# A nanobody against a RelE/StbE family toxin

The target is an addiction module toxin of the RelE/StbE family from the unclassified Parcubacteria group, possibly a single domain of the protein. The site is a largely helical surface in the N-terminal part of the chain, with a strand alongside, and it mixes hydrophobic and charged side chains.

Target sequence: MASVKWSEDALKDLGRIDFVIAERIAAKVTWLEENFADIVPEKLHRDLSGLYKLRVGDYRVEYSVRGDFIIIEAVGHRRDIYRS

Starting nanobody: QVQLQESGGGLVQAGDSLRLSCAASGRTDGPYVMGWFRQAPGKEREFVAASFARPKYADSVKGRFTISRNNAKNTVYLQMNSLKPEDTAVYYCVAGLLGLIRDPRDPSNYDYWGQGTQVTVSS

Structure prediction before any mutation:
């Protein structure tokens, strides 16, 4: 079973986001953790940097997978992190 | 690390109101849900309320207690109306990282705890 870990940078990102939106993002990350085994091969897109992306409205969560852990690496508005 | 300081406890009579405050200070690693637990003598700590975007309450306090938050002051409040003798307890302010709280009623989900403020409700 996968377990989520939040990097220090991702927690700082989340703290800069409006609290209602940050709560929605955190809920979607919990959903990802709970459903990870069932959706990873079919629904995830991995970019050239080796990160996976999870969309939450106008925001996206960038994460990596390491063993049994889902590492949340960054959270940001889609336009602000689009150039990666 | 986060430091939490409660205030506003005291001795009141049944039916009275009381307002608790809790100020958070120190470094934060991310957004925190703040809330309240209480502990009566000889009993385990019991969930009271948590400041999610839609606040959560224990059934025993619904309709009587209201949690609110002032983000500019990093302060959470608990307005306690229609107090009963069974509300007598030490009230602890708590904080836990948003997204890591799996069960808001479980005290192990909150990393930071205040010293507590005594609320005594006499009949």
């Amino acid at each position: 079973m996968a377990s989520v870990k939040w990097s220090e940078d991702a927690l700082k990102d989340l703290g800069r986001i409006d609290f209602v939106i940050a709560e929605r993002i955190a809920a979607k990350v919990t959903w990802l953790e709970e459903n990870f085994a069932d959706i990873v091969p079919e629904k995830l897109h991995r970019d050239l940097s080796g990160l996976y992306k999870l969309r939450v409205g106008d925001y996206r969560v960038e994460y990596s997978v390491r063993g049994d852990f889902i590492i949340i690496e960054a959270v940001g508005h889609r336009r602000d992190i689009y150039r990666s | 690390q986060v430091q939490l300081q409660e205030s506003g406890g005291g001795l009141v009579q049944a039916g009275d109101s009381l307002r608790l405050s809790c100020a958070a200070s120190g470094r934060t690693d991310g957004p925190y849900v703040m809330g309240w637990f209480r502990q009566a003598p000889g009993k385990e700590r019991e969930f009271v309320a948590a400041s999610f975007a839609r606040p959560k309450y224990a059934d025993s306090v619904k309709g009587r207690f209201t949690i609110s938050r002032n983000n500019a002051k990093n302060t959470v409040y608990l307005q306690m109306n229609s107090l009963k003798p069974e509300d007598t307890a030490v009230y602890y302010c708590v904080a836990g990282l948003l997204g890591l709280i799996r069960d808001p009623r479980d005290p192990s989900n909150y990393d930071y705890w205040g010293q507590g403020t005594q609320v005594t409700v006499s009949s």

Residues are numbered sequentially along each chain, not by an antibody scheme. All structures and effects on binding described here are computed, and none is measured. Each variant is built on and compared with the best design so far, the template. The first template is the starting nanobody, which cannot be placed reliably on the target.

1. The first mutation is Y to W at position 32, in CDR1, where the tyrosine has no assignable contacts. The change is predicted to be harmless. The binding mode stays undefined with the larger ring, and the template is unchanged.

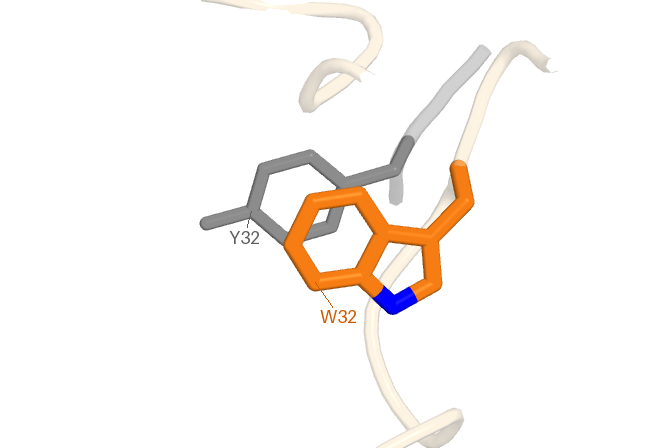
Y to W at binder position 32, with the old side chain gray and the new one orange; target residues, blue in the close-ups, are too distant to appear here. Each close-up shows one of several predicted models, with close polar atoms joined by dashes; the text counts only contacts that most of the models share.

2. This variant combines D to N at position 29 in CDR1 with F to H at 52 and A to K at 53 in CDR2, none of which has a known partner. It ranks lower and is dropped. Neither design docks convincingly, so contacts cannot explain the difference.

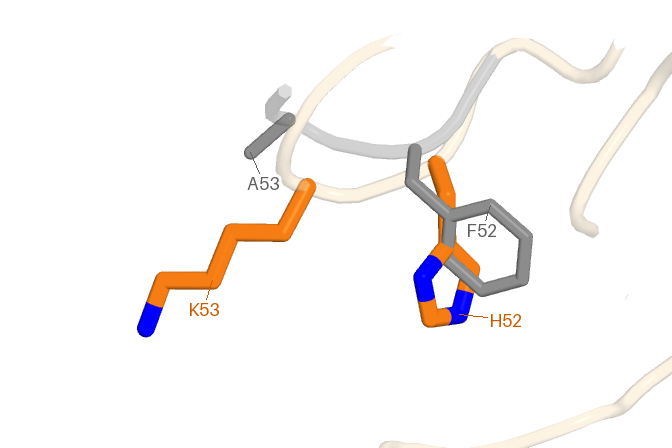
F to H at 52 and A to K at 53, superposed, with no target residue nearby.

3. Next come D to Y at position 29 and, in CDR3, L to G at 97 and L to Y at 98, again without established contacts. Together they are predicted to weaken binding. The nanobody remains unplaced, and the mutations cannot be judged separately.

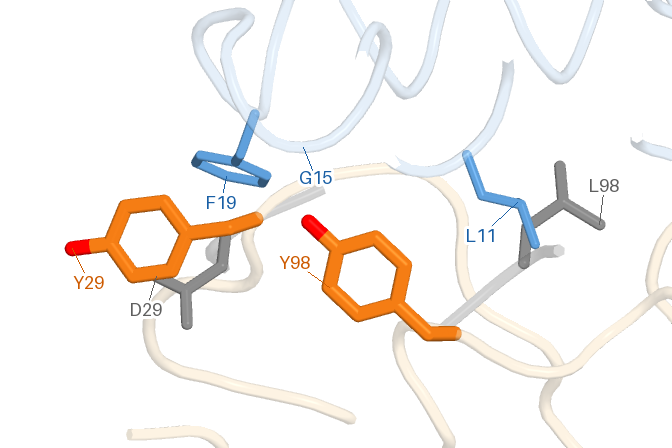
D to Y at 29 and L to Y at 98, superposed, with target L11, G15 and F19.

4. The mutation L to F at position 100 replaces a CDR3 leucine with no defined partner. The ranking is essentially unchanged. The aromatic ring brings no settled binding mode, and the leucine stays.

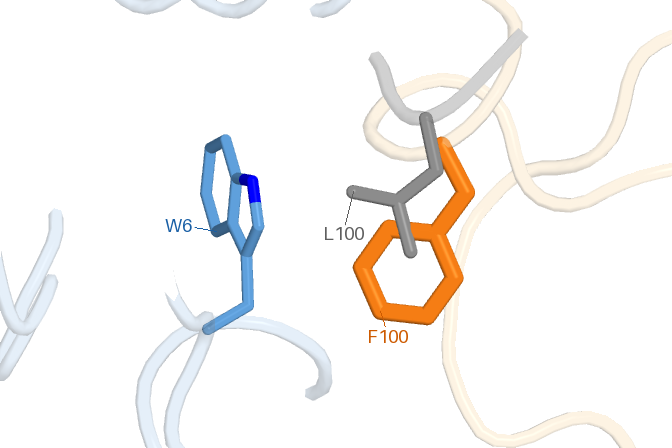
L to F at 100, with target W6.

5. Here the mutation is L to R at position 98, whose contacts are likewise undefined. It is predicted to be harmful. Placement is still uncertain, so the suggestion that this position prefers a hydrophobic side chain to a charge is tentative.

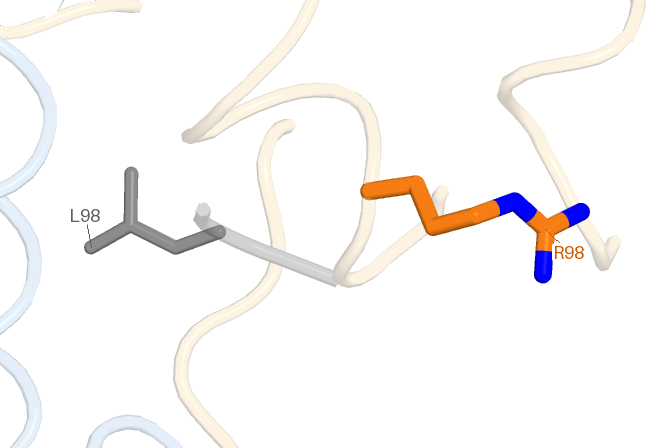
L to R at 98, superposed, with no target residue nearby.

6. In CDR1, G to V at position 30 puts a side chain on a residue with no assigned contacts. This is predicted to strengthen binding greatly, and the variant becomes the template. The nanobody now has a well-defined position, with V30 against target L11 and K12. Valine probably supplies a hydrophobic anchor on the helix, and it may also restrain a loop that glycine leaves flexible.

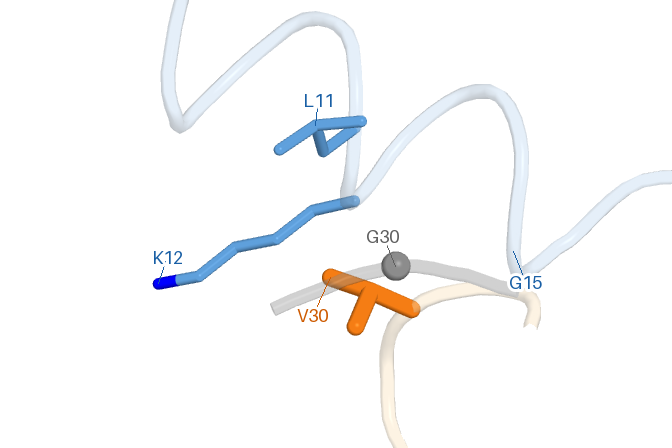
G to V at 30, with target L11, K12 and G15.

7. The mutations are D to H at position 29, A to F at 53 and G to V at 99. In the template, D29 lies against target K12, A53 touches V20 and makes a backbone hydrogen bond to E23, and G99 makes one to W6. The variant ranks higher and all three mutations are carried forward. H29 and F53 keep their predecessors' contacts, V99 trades the hydrogen bond for packing against W6 and L11, and binder P31 now reaches target F19. Added hydrophobic burial is a plausible reason, though no single mutation can be credited.

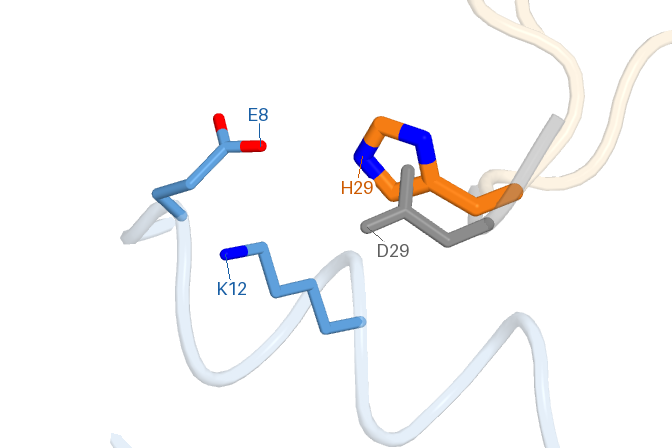
D to H at 29, with target E8 and K12.

8. K to R at position 56 alters a CDR2 residue with no persistent target contact. The predicted effect is neutral. Arginine also finds no partner, as might be expected of a charge-preserving swap outside the interface, and the lysine stays.

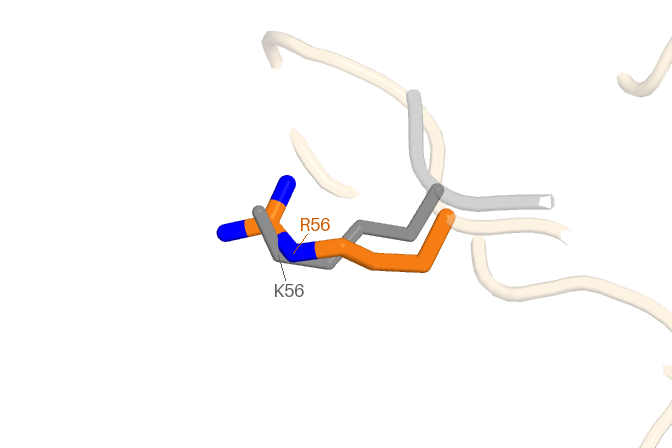
K to R at 56, with no target residue nearby.

9. This variant carries H to Q at position 29, P to V at 31 and V to L at 99. H29 touches target K12, P31 covers L14, G15 and F19, and V99 meets W6 and L11. It ranks far lower, and the defined binding mode is lost. Removing the proline may loosen CDR1, or leucine may fit poorly at 99, but these effects cannot be separated.

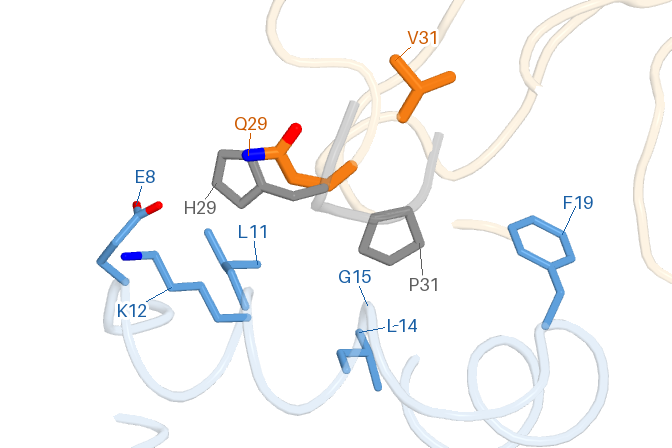
H to Q at 29 and P to V at 31, superposed, with target E8, L11, K12, L14, G15 and F19.

10. F to Y at position 52 adds a hydroxyl to a ring resting against target E23. Binding is predicted to weaken, so the template stands. Y52 keeps that contact, and binder framework residue R69 gains one with target F19. The contacts do not explain the loss, although the hydroxyl may be awkward to accommodate.

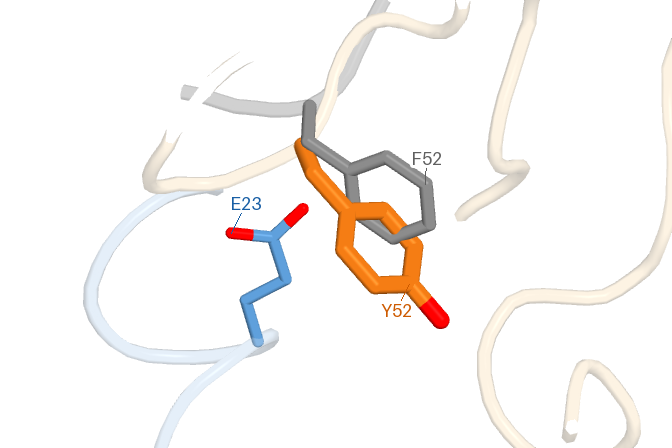
F to Y at 52, with target E23.

11. The mutation R to T at position 102 replaces a CDR3 arginine that lies against target T30 and forms a salt bridge with E33. It is predicted to be very harmful. The nanobody can no longer be placed reliably. Threonine is short and uncharged, so the arginine's reach and positive charge probably help fix this end of the interface.

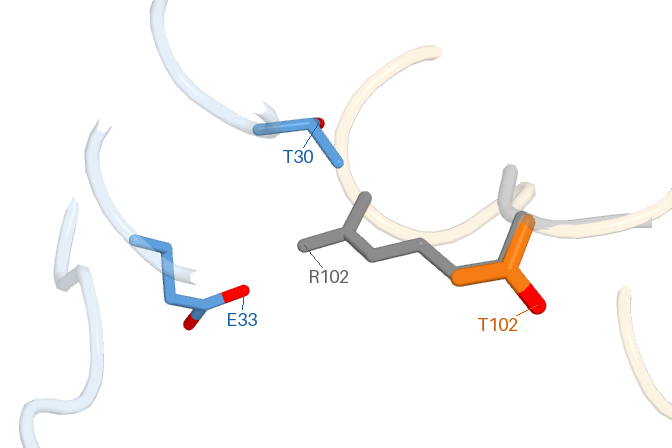
R to T at 102, superposed, with target T30 and E33.

12. Here Y to W at position 32 joins V to M at 99 and R to E at 102. Y32 only grazes target F19, V99 contacts W6 and L11, and R102 engages T30 and E33. Predicted binding falls sharply, leaving no settled arrangement. A glutamate facing E33 is the likeliest cause, since removing the arginine alone is already costly, but the other mutations may contribute.

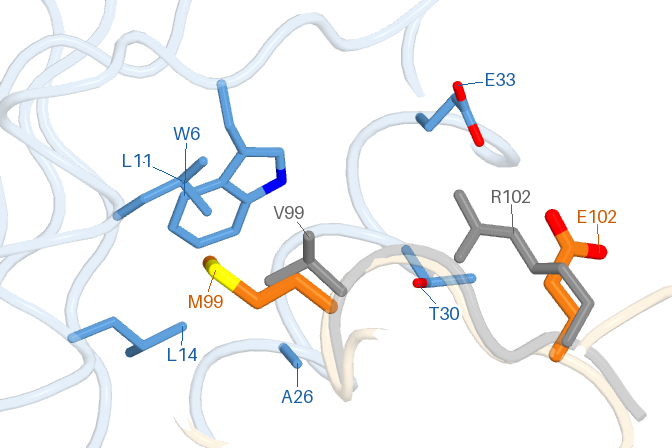
V to M at 99 and R to E at 102, superposed, with target W6, L11, L14, A26, T30 and E33.

13. F to L at position 52 exchanges the ring beside target E23 for an aliphatic side chain. The variant ranks about level with the template, which is retained. Leucine makes the same contact. Taken with the tyrosine result, this suggests that a nonpolar group suffices and need not be aromatic.

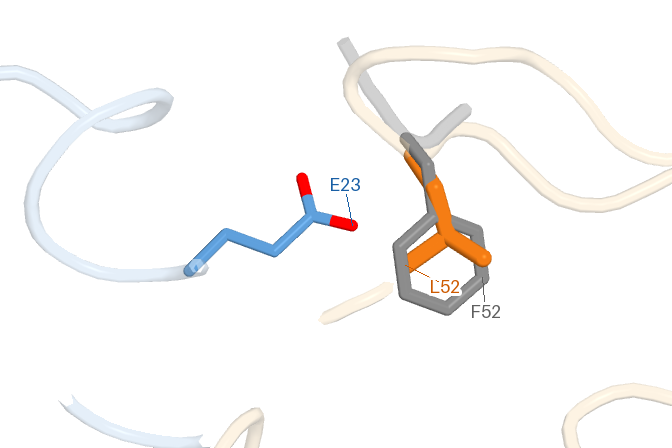
F to L at 52, with target E23.

14. In CDR2, P to S at position 55 changes a residue with no lasting hold on the target. It is predicted to be helpful and enters the template. Serine makes no steady contact either, but binder F53 shifts its packing from target V20 to E23, binder F52 leaves E23, and binder R69 meets target F19. The effect appears indirect, perhaps because releasing the proline's backbone constraint lets the loop resettle.

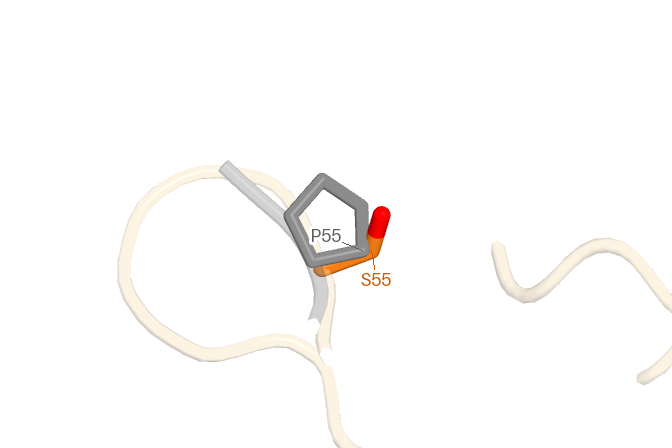
P to S at 55, with no target residue nearby.

15. L to F at position 98 enlarges a side chain nestled among target F19, A22, E23 and A26. This ranks much lower and is not kept. Phenylalanine retains those neighbors and adds L14, but binder P31 loses target F19. The ring may crowd a space that suits leucine and disturb CDR1, so an extra contact need not mean a better fit.

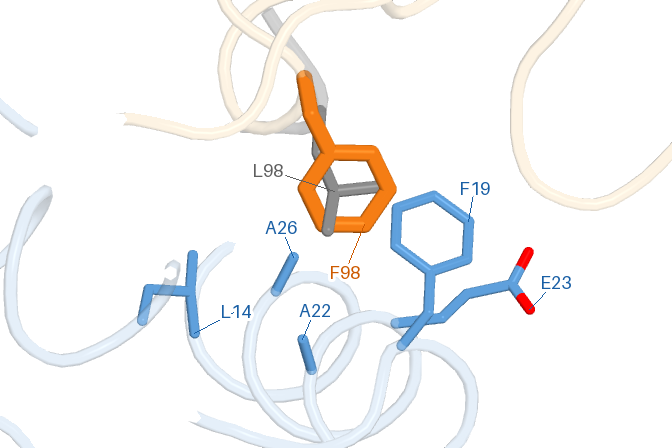
L to F at 98, with target L14, F19, A22, E23 and A26.

16. The mutations are R to Y at position 27, H to Y at 29 and L to D at 98. R27 forms a salt bridge with target E8, H29 touches K12, and L98 sits among F19, A22, E23 and A26. The combination is predicted to weaken binding severely, and the binding mode becomes undefined. Losing the salt bridge and placing a carboxylate on a mostly nonpolar patch beside E23 could both be costly, though neither is tested alone.

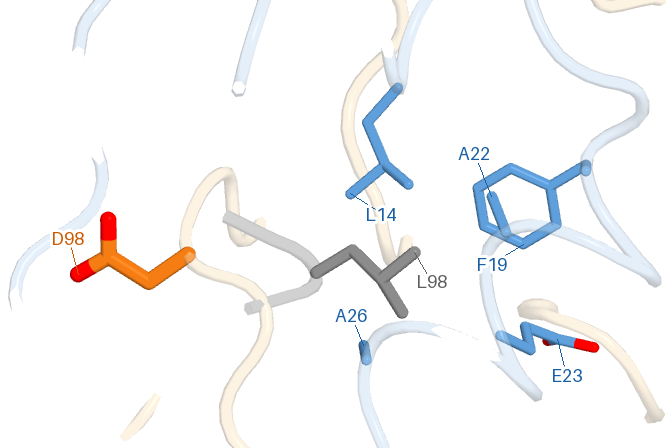
L to D at 98, superposed, with target L14, F19, A22, E23 and A26.

The best design is variant 14, which ranks far above the start and has a confidently predicted interface. It carries D to H at position 29, G to V at 30, A to F at 53, P to S at 55 and G to V at 99.

Final nanobody: QVQLQESGGGLVQAGDSLRLSCAASGRTHVPYVMGWFRQAPGKEREFVAASFFRSKYADSVKGRFTISRNNAKNTVYLQMNSLKPEDTAVYYCVAGLLVLIRDPRDPSNYDYWGQGTQVTVSS

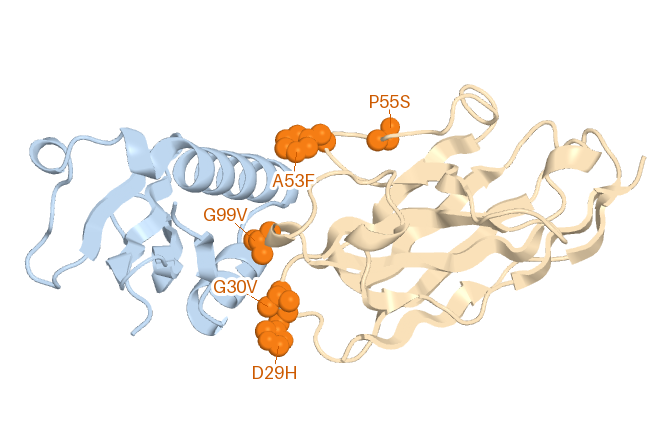
The final complex, with the target pale blue, the binder pale orange and the side chains that differ from the start as orange spheres.

The predictions favor a compact hydrophobic center flanked by salt bridges. On the binder, valine at 30 covers target L11, proline at 31 covers L14, G15 and F19, and valine at 99 meets W6 and L11. Leucine at 98 fits among F19, A22, E23 and A26. Arginines at 27 and 102 pair with target E8 and E33. The evidence is most direct for positions 30, 98 and 102, where single mutations have large predicted effects.

Around this center, H29 lies against target K12, F53 both contacts and hydrogen-bonds to E23, and R69 touches F19. Serine is favored over proline at 55, apparently for its effect on the loop. The predictions argue against glycine at 30, an aromatic ring or a charge at 98, tyrosine at 52, and loss of the long, positive side chain at 102.